# A minibinder against Flavobacteriales TsaB

The target was TsaB from Flavobacteriales, the type 1 dimerization subunit of the tRNA (adenosine(37)-N6)-threonylcarbamoyltransferase complex.

Target sequence: MKILYLETSSKNCSVAISDDEKLLCSTEEVSENYKQSESLHTFVEWALEGAELTMKDIDVVSLGRGPGSYTGLRIGAASAKGFCYGLKIPLVAVNSMESMVEPFLGQNYELIIPLVDARRMEVYTAVYNGISGEELSQTEAKILDENSFEEFKDKKVLFVGDGALKAKEVLQLPNAEFNTEIYPSAQYLIKKTLEKIKNEDFEDIAYFEPFYLKDFHGVKKKSKSEE

Starting binder: SFEGLSPDELPEAIEEKIKAAIKLKKVKKISIKIAKEVGKDPSTRETAEKYIKLIREAKTAEDAAFLFIEFMYIAKRPLDVDLAGYKIYIGV

Here is the predicted structure of the unmutated complex.
Amino acid sequence: MKILYLETSSKNCSVAISDDEKLLCSTEEVSENYKQSESLHTFVEWALEGAELTMKDIDVVSLGRGPGSYTGLRIGAASAKGFCYGLKIPLVAVNSMESMVEPFLGQNYELIIPLVDARRMEVYTAVYNGISGEELSQTEAKILDENSFEEFKDKKVLFVGDGALKAKEVLQLPNAEFNTEIYPSAQYLIKKTLEKIKNEDFEDIAYFEPFYLKDFHGVKKKSKSEE
Amino acid sequence: SFEGLSPDELPEAIEEKIKAAIKLKKVKKISIKIAKEVGKDPSTRETAEKYIKLIREAKTAEDAAFLFIEFMYIAKRPLDVDLAGYKIYIGV
């Protein structure tokens, strides 16, 4: 099964192709200017060339759905829908934070907590089991202060993502480690994508929407931490 | 023209041309170095010489990178490289 992976939720415009679990090609670039629209289709072309495939050989498209950049998510979703509609193939969508967790599984962390920079002292976040990769909390918007994540003070925690820098400056967690240089990457969507395919967990391209940061900031934000 | 930026062009446009030129030069340098190593094998030498010439003549970093990927595929060589920000993995 040939799978095309698109991950455009961050500064890293990332494409991968796999044959089942085997990575065939990965093409990506971190851009300071969020120029995903200029690079995405170039990286798809490069990945197909490197794998000696054409788009007609692709059986499934997998998309990192966010949370993340509004512009990047819109471009990735439009491209994924276009491929799936044109080729009559299914779409899988994966929470983009899972691609930041995957590289660190089994590395002596009890918890891995991706942090996506949202604005000011706010991040999007979820808590993951550091061994299994199981999502232990729902994705939420969280305003960071010195008391944030205090319930994990006695655990070995890795914070990852572009929100980890601001967290490092404010959190009071002596056992925490921070990786500020990891971005979502398409090659790390493979395991979750195969799980979703096995379970027939496909998106309806007519109704599918990415996880937009702007939409969740303006409309659905509740002060959960205050309730 | 690209080289003929008018005196009233925005500083951002000039900076982007300089960044593009630097990236093209770096992509050529890295890709040609690898292509020369691969071309030490007699079975790939003629193809390497052809692609090194094509890469030297490329006018954009994107074109140089694509030519390099094409060469490495034809040579049936794996790739795991950072081409001046383009992070490219190809399994064989």

Every structure and binding outcome described here was predicted by computation rather than measured.

1. With p.Glu16Asp, the binder's predicted association with the target seemed to hold. Glu16, on the binder's first helix, only grazed target Lys35, and the shorter aspartate did the same. The charge was preserved and the contact was marginal, so there was probably little to gain or lose. The starting design remained the baseline.

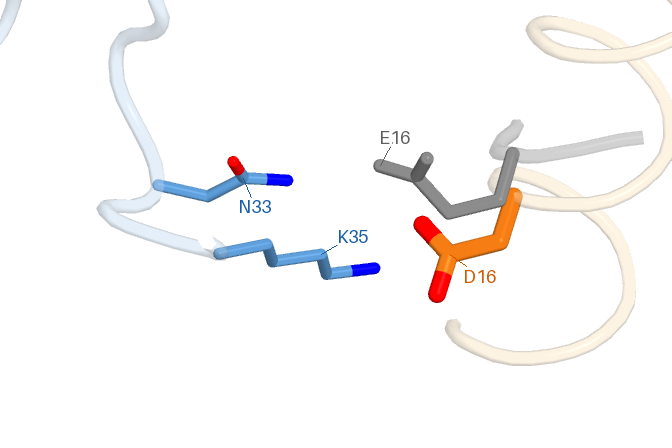
The p.Glu16Asp change near target Asn33 and Lys35, with the old side chain in gray, the new one in orange and target residues in blue. Here and below, any dashes link polar atoms that lie close in one sampled model; the discussion ignores those that don't recur across predictions.

2. This round assessed p.Lys87Glu, and the binder was predicted to underperform the baseline by a wide margin. Lys87, on the binder's second strand, had made a main-chain hydrogen bond with target Glu28; the variant could not be placed reliably on the target. Glutamate offers the same backbone, so I suspect repulsion between its carboxylate and Glu28, though without a dependable structure that remains an inference. Lysine stayed.

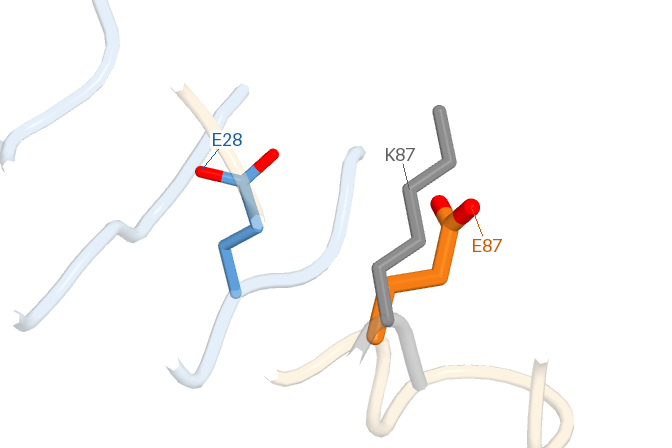
The p.Lys87Glu variant superimposed on the baseline pose, beside target Glu28.

3. The modelled complex with the p.Glu62Leu variant was far less tight than the baseline. Glu62, on the binder's third helix, lay against target Trp46, as did the leucine, while binder Phe66 lost touch with target Glu45. Leucine would seem a natural partner for an indole ring, and these small differences do not explain so large a penalty. The change was dropped.

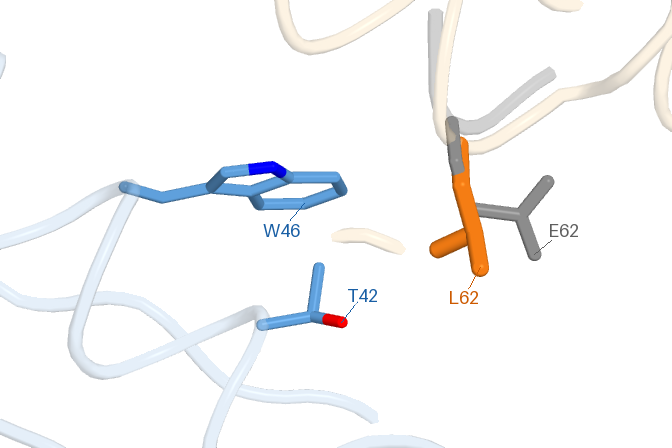
The p.Glu62Leu change with target Thr42 and Trp46.

4. Put simply, p.Phe66Lys, p.Glu70Lys and p.Ile74Lys together were predicted to make the binder stick more tightly. All lay on its third helix. Phe66 had rested on target Glu45, Trp46 and Glu49; Lys66 kept the Trp46 contact and formed a salt bridge with Glu45. Glu70 had held a negative charge close to target Glu49, whereas Lys70 settled against that residue. Position 74 made no consistent contact before or after. Added positive charge plausibly suited this acidic surface, but no single change could be credited. The triple variant became the baseline.

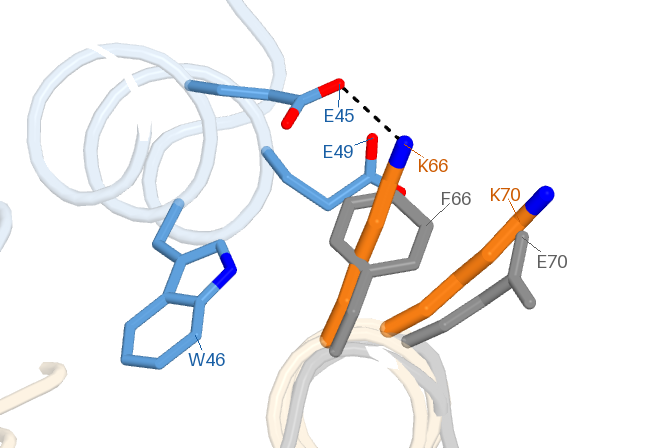
The p.Phe66Lys and p.Glu70Lys changes with target Glu45, Trp46 and Glu49.

5. Next came the reversion p.Lys66Phe, which was computed to bind more strongly than the baseline. Binder position 66 gave up its salt bridge to target Glu45 and again spread across Glu45, Trp46 and Glu49, while binder Ile88 lost contact with target Thr27. The broad aromatic face was apparently worth more than the ion pair, so the previous gain presumably came from Lys70, Lys74 or both. Phe66 was carried forward with those lysines.

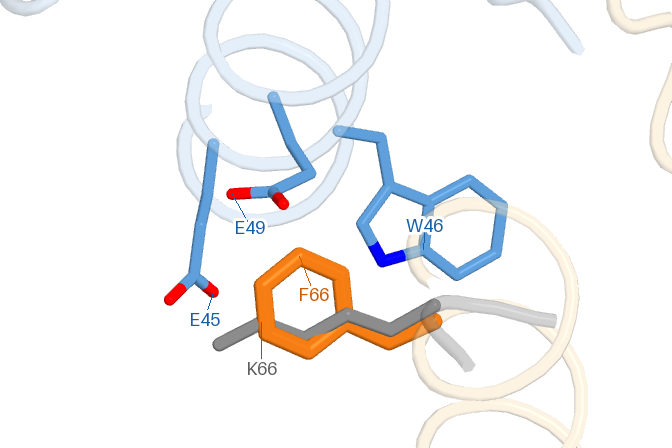
The p.Lys66Phe change beside target Glu45, Trp46 and Glu49.

6. With p.Ile69Val, the predicted association seemed to deteriorate. On the binder's third helix, Ile69 had reached both Trp46 and Glu49 of the target. Valine, one carbon smaller, reached only Glu49. Binder Ile88 regained target Thr27, but this apparently did not make up for the lost hydrophobic contact with the tryptophan. Isoleucine was retained.

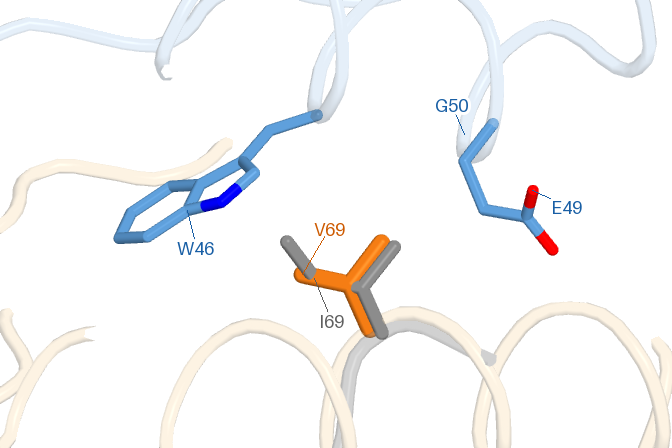
The p.Ile69Val change with target Trp46, Glu49 and Gly50.

7. Assessed with p.Lys23Ser, p.Lys76Arg and p.Ile88Met together, the binder fell far short of the baseline in the prediction. On its first helix, serine abolished the salt bridge from Lys23 to target Glu29. Loop position 76 had no lasting contact either way, and Met88, on the second strand, met target Trp46 as isoleucine had. Along that strand, Lys87 came to lean on target Glu28 and Tyr89 lost target Cys25. The missing salt bridge and the loss of a strand-favoring branched side chain were both plausible causes, but could not be separated. None of the changes was kept.

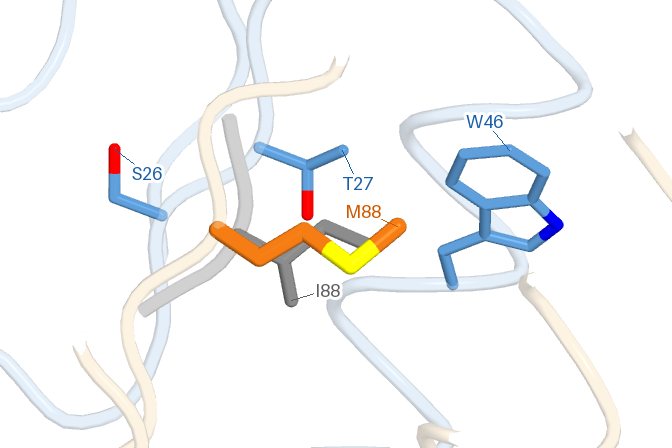
The p.Ile88Met change with target Ser26, Thr27 and Trp46.

8. The complex with the p.Ile90Tyr variant was predicted to be less tight than the baseline. Ile90, on the binder's second strand, sat against target Gly50, and tyrosine touched Cys25 as well. Binder Glu16 also gained a hydrogen bond to target Asn33, and binder Ile88 a contact with target Thr27. These additions do not explain the decline; perhaps the rigid ring fitted less comfortably over the glycine. The baseline kept Ile90.

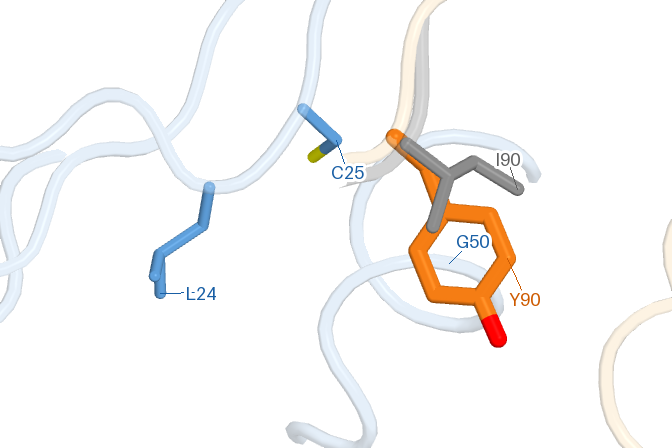
The p.Ile90Tyr change near target Leu24, Cys25 and Gly50.

9. In short, p.Ile69Tyr made the modelled binder stick far less tightly. Where isoleucine had lain against target Trp46 and Glu49, tyrosine contacted Trp46 and Gly50 and hydrogen-bonded to the Trp46 backbone. Binder Glu62 picked up a hydrogen bond to target Thr42. Taken with the valine result, this suggested a site sensitive to size and shape, with valine too short and tyrosine too bulky despite its new polar contact. Ile69 stayed.

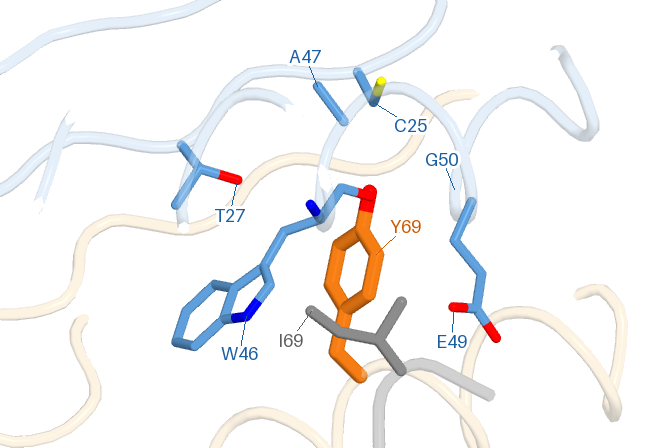
The p.Ile69Tyr change among target Cys25, Thr27, Trp46, Ala47, Glu49 and Gly50.

10. This round evaluated p.Ala35Ile, and the binder was expected to bind about as strongly as the baseline. Neither side chain at this position on its first helix engaged the target consistently, so the extra hydrophobic bulk presumably had nothing there to act on. Alanine was kept.

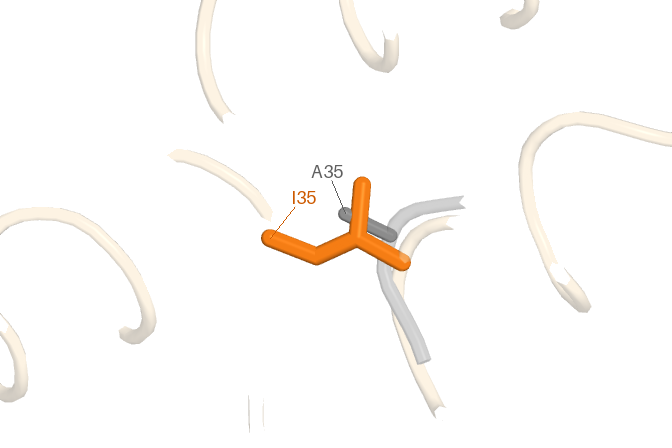
The p.Ala35Ile change, with no target residue near enough to draw.

11. With p.Tyr89Phe, the computed association appeared essentially unchanged. Tyr89, on the binder's second strand, lay over target Leu23 and Cys25 and paired its backbone with Ser26. Phenylalanine lost Cys25 but preserved the rest, suggesting that the hydroxyl was dispensable as long as the ring and strand pairing remained. The baseline retained tyrosine.

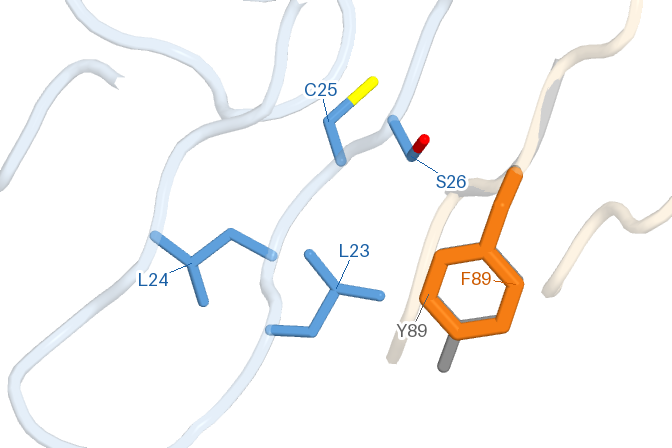
The p.Tyr89Phe change with target Leu23, Leu24, Cys25 and Ser26.

12. When p.Lys76Arg was assessed alone, the binder's predicted performance was close to the baseline's. The lysine in this binder loop had no regular partner, and arginine merely brushed target Glu52. The change was not adopted, but it implied that the large loss in round 7 involved p.Lys23Ser, p.Ile88Met or both.

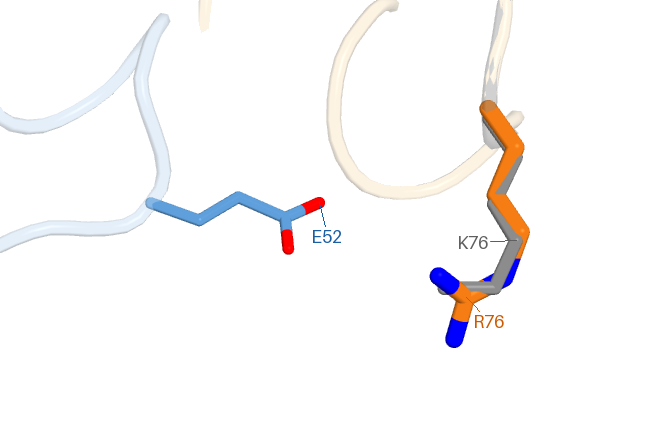
The p.Lys76Arg change near target Glu52.

13. The modelled complex with the p.Lys50Glu variant was about as tight as the baseline. Position 50, on the binder's second helix, made no sustained target contact with either charge. The same reversal had been costly at binder position 87, so the effect of charge seemed to depend on proximity to the target. Lys50 remained.

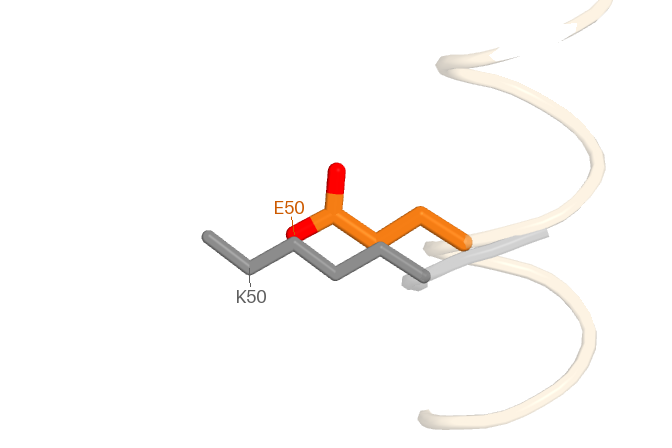
The p.Lys50Glu change, with no target residue within drawing range.

14. Put simply, p.Ala20Glu left the binder sticking much as before in the prediction. Neither alanine nor glutamate at this site on its first helix found a steady partner on the target, which probably explains why another acid was tolerated. The change was not carried forward.

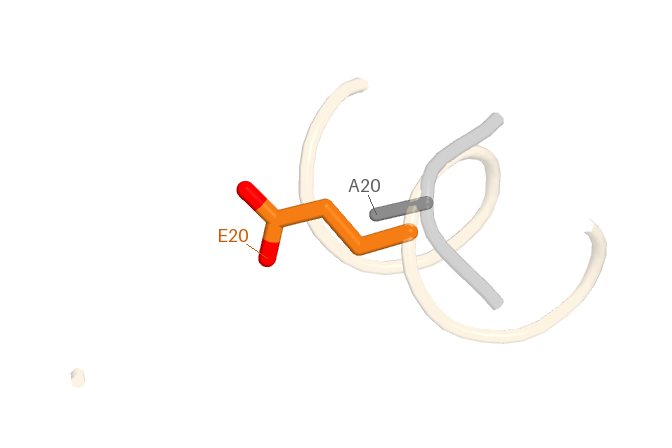
The p.Ala20Glu change, with no target residue close enough to show.

15. Evaluated with p.Tyr73Arg, the binder was predicted to bind more strongly than the baseline. Tyr73, on its third helix, had simply rested against target Glu52. Arginine lay along target Glu49 and Glu52, formed salt bridges with both, and hydrogen-bonded to the Glu49 backbone. A long side chain ending in a positive guanidinium group seemed well suited to spanning these neighboring carboxylates. This variant became the baseline.

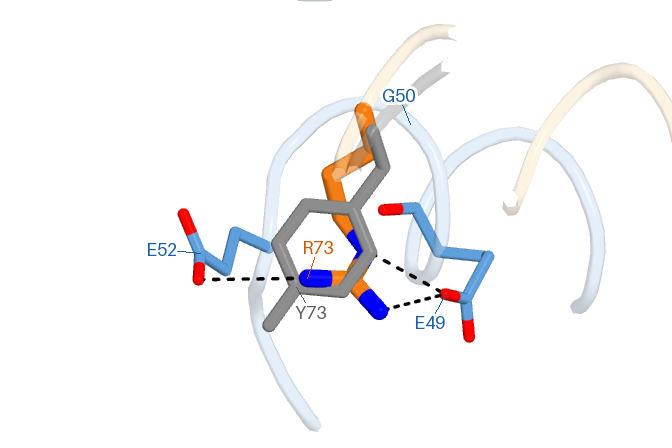
The p.Tyr73Arg change with target Glu49, Gly50 and Glu52.

16. With p.Ile32Thr, the predicted association seemed to hold. Neither residue at this position on the binder's first helix stayed in contact with the target. Elsewhere, binder Arg73 lost its hydrogen bond to the backbone of target Glu49, and binder Val92 its backbone hydrogen bond to target Lys22, which suggested that neither bond was critical. Isoleucine was kept.

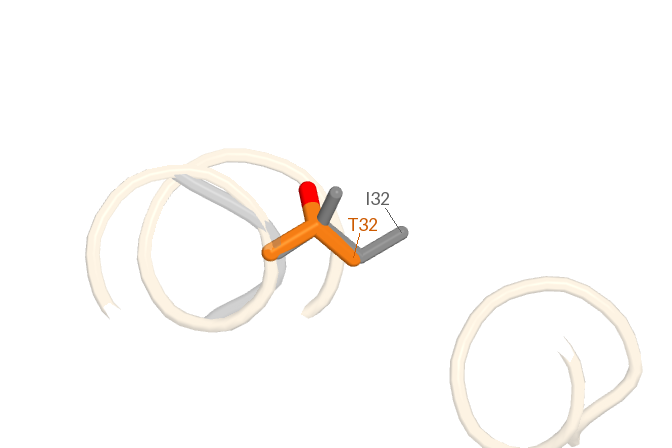
The p.Ile32Thr change, with no target residue near enough to appear.

The best design was the one from round 15, carrying p.Glu70Lys, p.Tyr73Arg and p.Ile74Lys. It was predicted to bind far better than the starting design, and its interface was modelled with confidence.

Final binder: SFEGLSPDELPEAIEEKIKAAIKLKKVKKISIKIAKEVGKDPSTRETAEKYIKLIREAKTAEDAAFLFIKFMRKAKRPLDVDLAGYKIYIGV

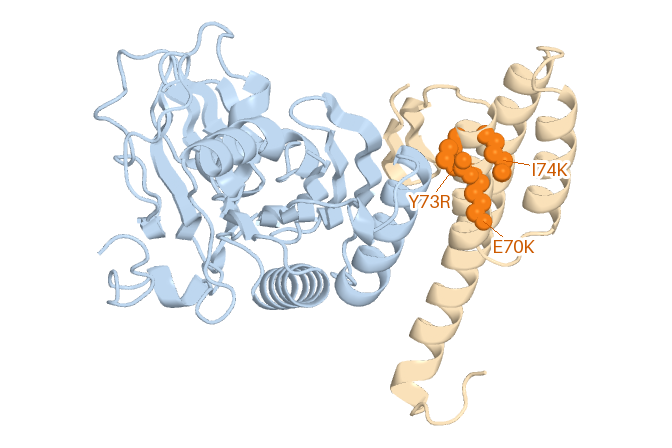
The whole final complex, with the target in pale blue, the binder in pale orange and side chains that differ from the start as orange spheres.

The predictions favor a binder that pairs a strand with the target and covers target Trp46. Binder Lys87, Tyr89 and Gly91 supplied the backbone pairing with target Glu28, Ser26 and Leu24, while binder Glu62, Ala65, Phe66, Ile69, Tyr86 and Ile88 surrounded the tryptophan. Fit appeared to matter more than added contacts: the preferred binder residues were phenylalanine at 66, isoleucine at 69 and 90, and glutamate over leucine at 62, with either tyrosine or phenylalanine serving at 89.

Around that core, the predictions favor positive side chains facing the target's glutamates, most clearly binder Arg73 against target Glu49 and Glu52. The binder's Lys70 and Lys74 were supported only as a pair, and its Lys23 and Ile88, never changed separately, are both best retained. The predictions argue against acids at binder position 87 and probably 70, a smaller or much bulkier residue at 69, and tyrosine at 90. Single changes away from the interface or at its fringe made little predicted difference.